The target is small ribosomal subunit protein uS5, from bacteria.

Target sequence: MKVRRVARVVSGGRRFSFSVALVAGDRNGRVSVGVGKAGDTALAIEKALNQAKRAMIRVNLTDKKSIAHETFAKFKAAQVTLRPAAGRGLVAGSATRVVLSLAGIHDVNAKVVSRSKDKLNIARATVLALSDLQTRTKKPPVETK

Starting binder sequence: NEEKDEAEKKELEKVFLESAEKYVEKYVPKKKRKEFMESARDVMKTAVEMILKKPATLEENKAQARKAFLILAKNARIFPPVRLLN

The predicted pose of the binder on its target:
Amino acid sequence: MKVRRVARVVSGGRRFSFSVALVAGDRNGRVSVGVGKAGDTALAIEKALNQAKRAMIRVNLTDKKSIAHETFAKFKAAQVTLRPAAGRGLVAGSATRVVLSLAGIHDVNAKVVSRSKDKLNIARATVLALSDLQTRTKKPPVETK
Amino acid sequence: NEEKDEAEKKELEKVFLESAEKYVEKYVPKKKRKEFMESARDVMKTAVEMILKKPATLEENKAQARKAFLILAKNARIFPPVRLLN
Repeated sequence: MKVRRVARVVSGGRRFSFSVALVAGDRNGRVSVGVGKAGDTALAIEKALNQAKRAMIRVNLTDKKSIAHETFAKFKAAQVTLRPAAGRGLVAGSATRVVLSLAGIHDVNAKVVSRSKDKLNIARATVLALSDLQTRTKKPPVETK
Repeated sequence: NEEKDEAEKKELEKVFLESAEKYVEKYVPKKKRKEFMESARDVMKTAVEMILKKPATLEENKAQARKAFLILAKNARIFPPVRLLN
């Protein structure tokens, strides 16, 4: 979980600002990412939750709670590939695992193919990759470095 | 000093978890309690670390921990588990 604290001094006072990023999901195909910023931890969490509620997607899962085909997405510098992994369980790390777990997804291999370590961007890229599964069957792009 | 910081962290974790246990016993169906508490514990660690980064008294920090839990609890009634992303 990435927590950013910003302190600045203005006319004899201090101001703190917190940035919260979170993943929300129902473990049954719905998942989202939300971000909130406030001077108060609880308020930052509330703002992030409200954004996540508005951004919920519904993932087209197979009957076995997996994905039907390979998918790839990019968000800023983060690039993520998801592949079906029957019988292997959830093979994922970092923010990809958080997203897939809260979406209730099993038997998927997730790979961060970019050098980016930004957990928020990785989570957003993962959500984008999952949303491609909603619209049609397509051949995933071949990406590697 | 480090002993005081660790003691305060444990106290805030205790306050957060006590709030969660009272809430789950009263409002969460038995079938969902394990999942709810797993989500609450995951969020607690990050939330307490965030609270401790701001200079504040112990009592202000306890109030923030209770408030953070209540916000999460209200949203768990609407939709399912949340993980703070770091």

All structures and binding outcomes here are computed predictions, not experimental measurements.

## Trial 1: position 75

With N to H at position 75, in the binder's third helix, the predicted interface is likely as good as that of the baseline, here the starting design. Binder N75 rests against target L49 and hydrogen-bonds to target K53. Histidine, also polar, keeps both interactions and leans on that lysine as well, which may explain the tie. The baseline keeps N75.

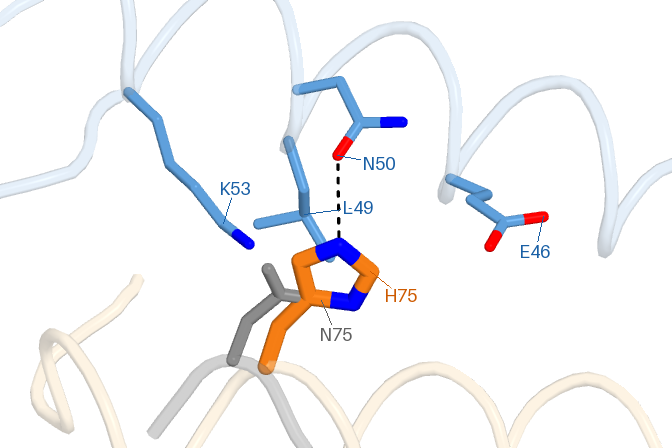
N to H at position 75, with the old side chain in gray, the new one in orange, and target E46, L49, N50 and K53 in blue. In every panel, a dashed line is a polar contact in that particular model; some don't hold up in repeat predictions, and the text doesn't count them.

## Trial 2: position 75

The variant with N to V at position 75 has lower predicted affinity than the baseline. Valine still touches target L49, but its side chain cannot hydrogen-bond to target K53. Since asparagine and histidine both make that bond and both fare better, a polar partner for the lysine seems useful here.

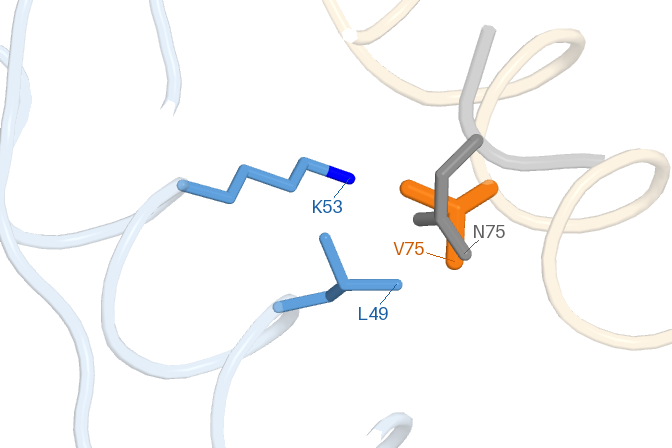
N to V at position 75, beside target L49 and K53.

## Trial 3: positions 54 and 86

Modelling places K to W at position 54, together with N to E at position 86, below the baseline. In a binder loop, W54 keeps the contacts with target F16 and F18 and reaches V9, but gives up a hydrogen bond to the target backbone at G39. At the binder's end, E86 loses the hydrogen bonds to target M1, K2 and K119 and only grazes A21. Either loss could be responsible.

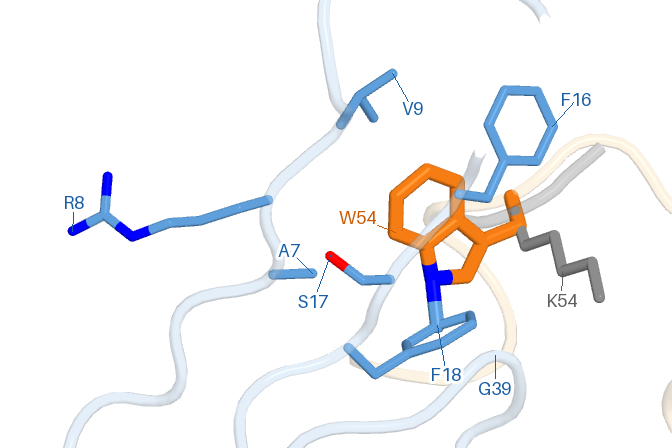
K to W at position 54, near target V9, F16, F18 and G39.

## Trial 4: positions 53 and 85

The prediction for K to H at position 53 with L to Y at position 85 is essentially no change. Binder H53 meets target R5, where lysine made little contact. Binder Y85 leaves target A21, L22 and V23 for a backbone hydrogen bond with M1 and a contact with V98. These gains and losses may cancel, and neither replacement is kept.

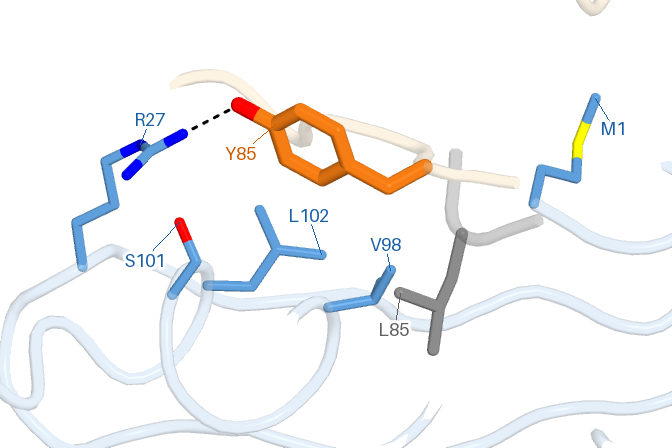
L to Y at position 85, with the old binder laid onto the new pose, near target M1, V98 and L102.

## Trial 5: positions 84 and 86

Introducing L to I at position 84 and N to E at position 86 is expected to leave binding about the same. Binder residue 84 stays aliphatic and trades target L22 for M1. Binder E86 lies against target M1, K2 and K119 without the former hydrogen bonds, so those bonds look dispensable. That hints at W54 as the problem in trial 3, although it is not isolated.

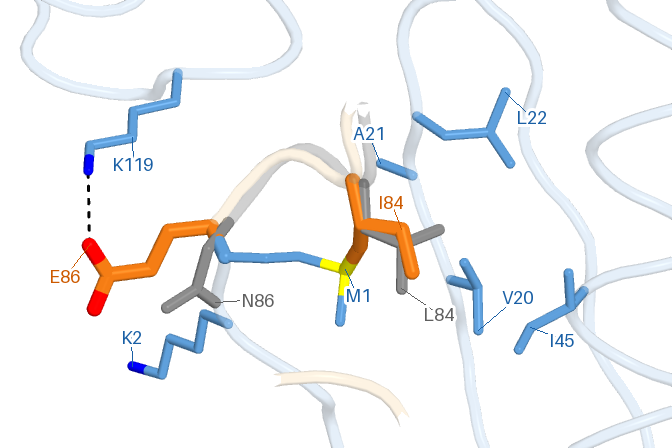
L to I at position 84 and N to E at position 86, near target M1, K2, L22 and K119.

## Trial 6: position 64

Q to Y at position 64 produces much weaker predicted binding. From the third helix, binder Q64 hydrogen-bonds to target D40 and the backbone of A42. With tyrosine, the binder cannot be placed reliably, so there are no new contacts to interpret. A rigid ring may simply not fit where a flexible polar chain does.

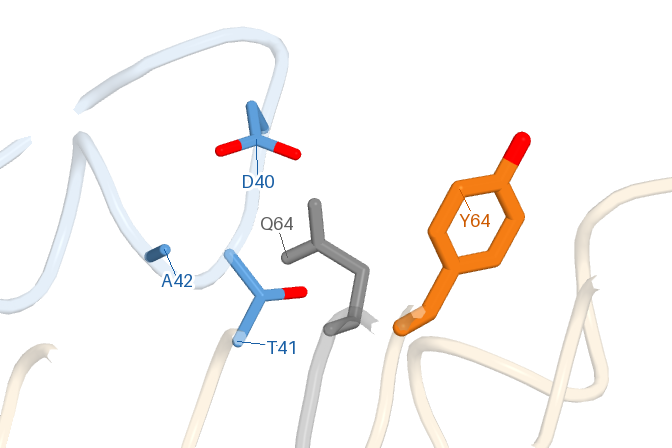
Q to Y at position 64, beside target D40, T41 and A42.

## Trial 7: positions 47 and 51

With A to M at position 47 and I to M at position 51, the predicted interface is likely far better than the baseline's. Both sit in the binder's second helix. Binder A47 hardly reaches target T41, whereas M47 lies against both T41 and I45. Binder M51 has less contact with target T41 than isoleucine had.

A long, flexible, nonpolar chain at position 47 plausibly fills space against the target helix, but the replacements arrive together and the credit belongs to the pair. Both enter the baseline.

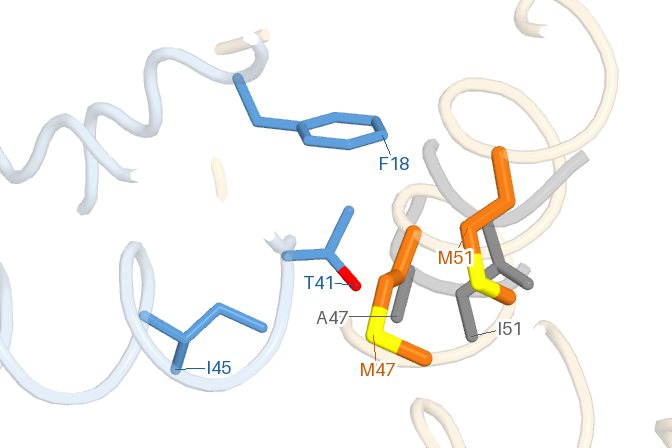
A to M at position 47 and I to M at position 51, near target F18, T41 and I45.

## Trial 8: position 81

Predicted affinity rises above the baseline's with P to A at position 81, in the binder's strand. Alanine keeps the backbone hydrogen bond with target G25 and the contacts with R27 and L102, while leaving D26. Elsewhere, binder V82 gains target A24 and binder M51 settles against target T41. Removing proline's ring may let the strand seat more comfortably. A81 joins the two methionines in the baseline.

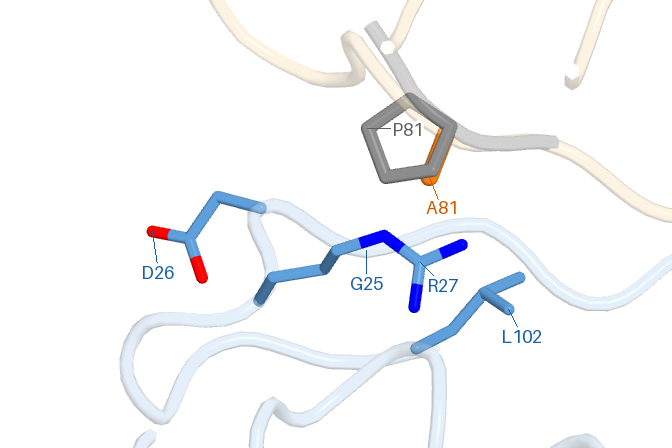
P to A at position 81, beside target G25, D26, R27 and L102.

## Trial 9: position 71

I to K at position 71 ranks below the baseline in the predictions. Binder I71, in the third helix, covers target A42 and E46. Lysine forms a salt bridge with the glutamate but leaves the alanine, and binder N75 loses target L49. The charge pair apparently does not make up for the lost nonpolar packing.

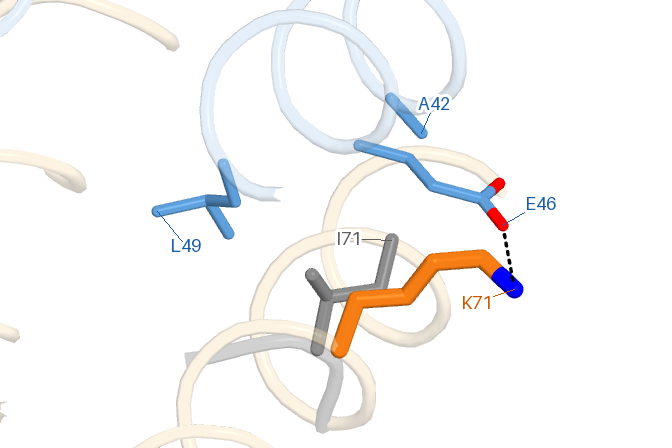
I to K at position 71, near target A42, E46 and L49.

## Trial 10: positions 68 and 79

For A to F at position 68 with F to Y at position 79, the prediction is a large loss. Binder F68 contacts target I45 instead of A42. Binder Y79 keeps target A24, K53 and M56 and gains L49, but loses G25 and A52. The new ring at 68 might crowd the helices, or the hydroxyl at 79 might suit its largely nonpolar site poorly. The trial cannot separate the two.

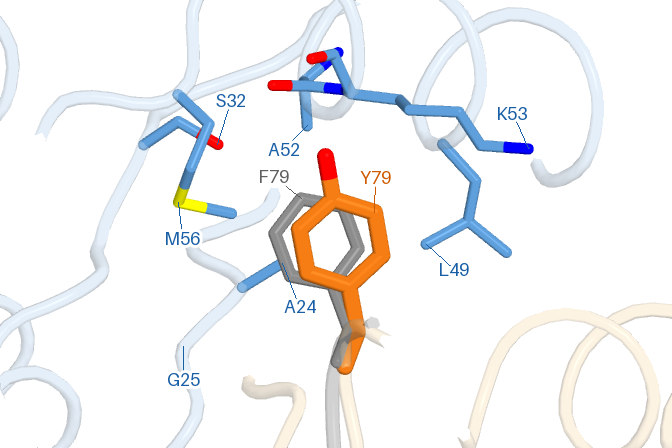
F to Y at position 79, among target A24, G25, L49, A52, K53 and M56.

## Trial 11: position 51

M to V at position 51 is expected to weaken binding. Binder M51 rests on target T41, which the shorter valine scarcely reaches, and binder K54 loses its hydrogen bond to the target backbone at S17. Methionine's reach may matter, as may its better fit in a helix compared with a beta-branched residue.

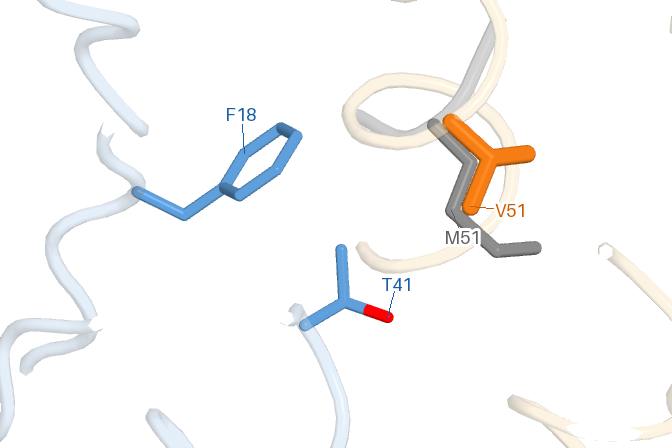
M to V at position 51, near target F18 and T41.

## Trial 12: position 83

R to K at position 83 leaves predicted binding essentially unaltered. Both residues are positively charged, pair through the backbone with target V23 and touch target V98. Arginine's particular head group therefore seems to add little at this strand position. The baseline retains R83.

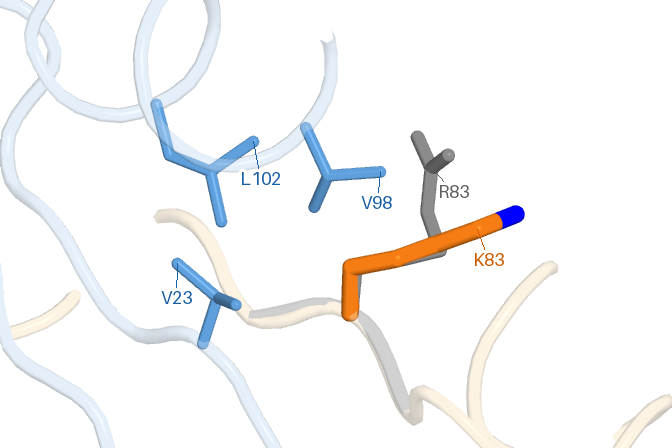
R to K at position 83, near target V23, V98 and L102.

## Trial 13: position 84

With L to F at position 84, the modelled interface is likely worse than the baseline's. The ring adds target V20 and I45 to the existing contact with L22. Along the strand, however, binder V82 loses target A24 and L49, and binder A81 loses target R27. With isoleucine tolerated in trial 5, the extra bulk may be what unseats these neighbors.

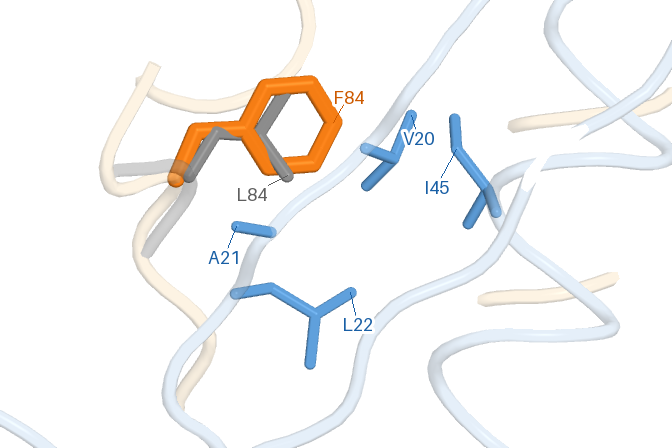
L to F at position 84, among target V20, A21, L22 and I45.

## Trial 14: positions 81 and 83

The variant with A to D at position 81 and R to V at position 83 roughly matches the baseline in predicted affinity. Both positions keep their backbone hydrogen bonds. Binder D81 forms a salt bridge with target R27, while binder V83 removes a positive charge near that arginine and reaches target L102. But binder E35 loses its own bridge to target R27, so one charge pair may just substitute for another. Neither replacement is kept.

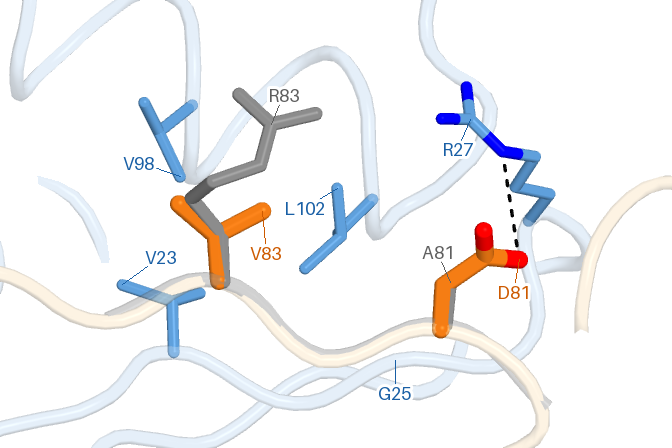
A to D at position 81 and R to V at position 83, near target V23, G25, R27, V98 and L102.

## Trial 15: position 85

Modelling puts L to F at position 85 far below the baseline. Phenylalanine keeps target A21 and V23, loses K119, and adds M1, V98, A123 and a backbone bond with K2. Meanwhile, binder N86 loses its hydrogen bonds to the target backbone at S19 and A21. The ring may displace the binder's tail, but the contacts do not explain so large a drop, especially as tyrosine is tolerated in trial 4.

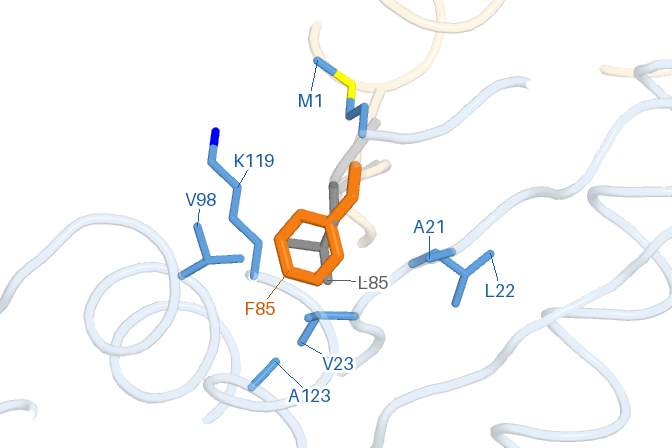
L to F at position 85, among target M1, A21, V23, V98, K119 and A123.

## Trial 16: positions 80 and 81

The computed result for P to R at position 80 with A to L at position 81 is a large loss. Both positions keep their contacts, and binder R80 even adds a backbone bond with target G25. Just upstream, binder I78 loses target M56 and binder F79 loses target G25. Proline may hold the loop in shape, or leucine may be too bulky for the strand's start; neither effect is isolated.

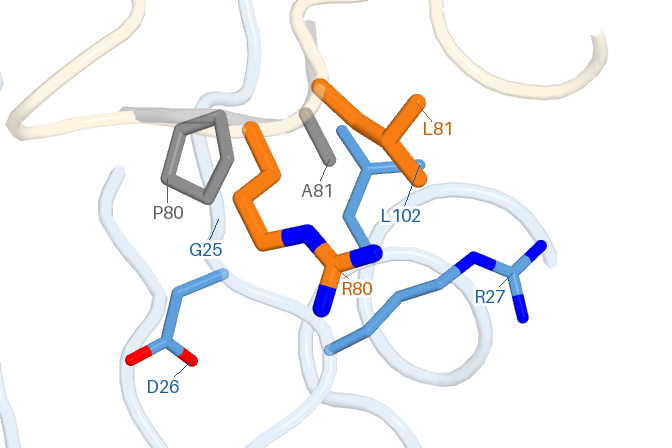
P to R at position 80 and A to L at position 81, beside target G25, D26, R27 and L102.

## Trial 17: positions 64 and 81

Adding Q to E at position 64 and A to S at position 81 is expected to make little difference to binding. Binder E64 hydrogen-bonds to target T41, perhaps offsetting repulsion from target D40. Binder S81 stays small, keeps the backbone bond with target G25 and hydrogen-bonds to target R27. The baseline is unchanged.

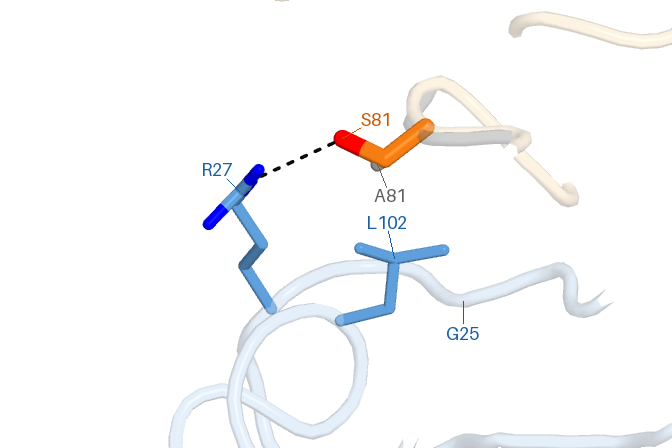
A to S at position 81, beside target G25, R27 and L102.

## Trial 18: positions 78 and 85

Together, I to R at position 78 and L to N at position 85 give much weaker predicted binding. In the baseline, binder I78 touches target M56, and binder L85 lies against target A21, V23 and K119. The variant yields no trustworthy bound arrangement. Making both nonpolar contact residues polar is a plausible cause, though their shares are unknown.

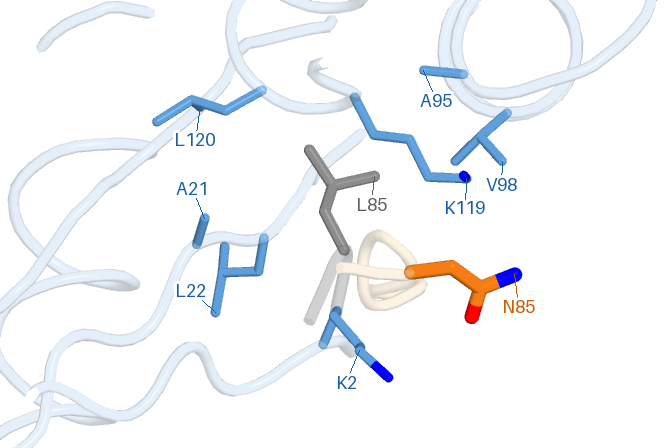
L to N at position 85, near target A21, L22, V98 and K119.

## Trial 19: positions 71 and 80

With I to K at position 71 and P to N at position 80, the predicted interface is likely far worse than the baseline's. Binder K71 again trades target A42 for a salt bridge with E46. Binder N80 adds hydrogen bonds to the target backbone at G25 and D26, yet binder I78 loses target M56. The drop exceeds that for K71 alone in trial 9, suggesting that replacing P80 carries its own cost, possibly through a looser loop.

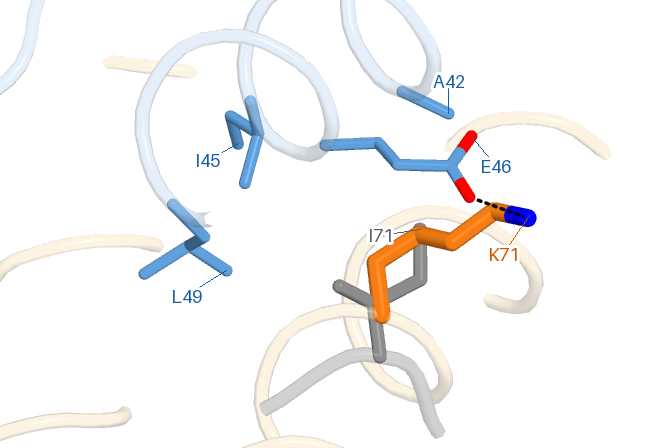
I to K at position 71, near target A42, I45, E46 and L49.

## The resulting design and what the target favors

The best design is the baseline from trial 8: NEEKDEAEKKELEKVFLESAEKYVEKYVPKKKRKEFMESARDVMKTMVEMMLKKPATLEENKAQARKAFLILAKNARIFPAVRLLN

It carries A to M at position 47, I to M at position 51 and P to A at position 81. It is predicted to bind far better than the starting design, and its interface is modelled with confidence.

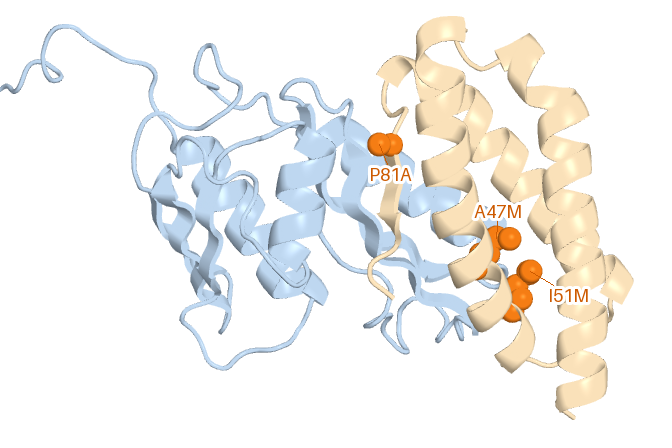
The whole final complex, with the target in pale blue, the binder in pale orange and the side chains that differ from the start as orange spheres.

Against the target helix that includes T41, A42 and I45, the predictions favor nonpolar side chains: methionines at binder positions 47 and 51, and isoleucine at 71. Polar residues flank this patch. Binder position 64 suits a flexible hydrogen-bonding chain near target D40, and position 75 suits asparagine or histidine as a partner for target K53. Binder A68, I78, F79 and P80 are best retained, although the evidence for each comes from paired replacements.

Along target A21 to G25, the predictions favor backbone pairing by binder residues 81, 83 and 85. Alanine is preferred at 81, with serine and aspartate tolerated in pairs, while 83 is permissive. Leucine is the safest choice at 84 and 85.

The predictions argue against tyrosine at binder position 64, lysine at 71, valine at 51 or 75, and phenylalanine at 84 or 85. An added salt bridge or a larger ring can coincide with weaker predicted binding here, so each new contact is best weighed against what the neighboring residues lose.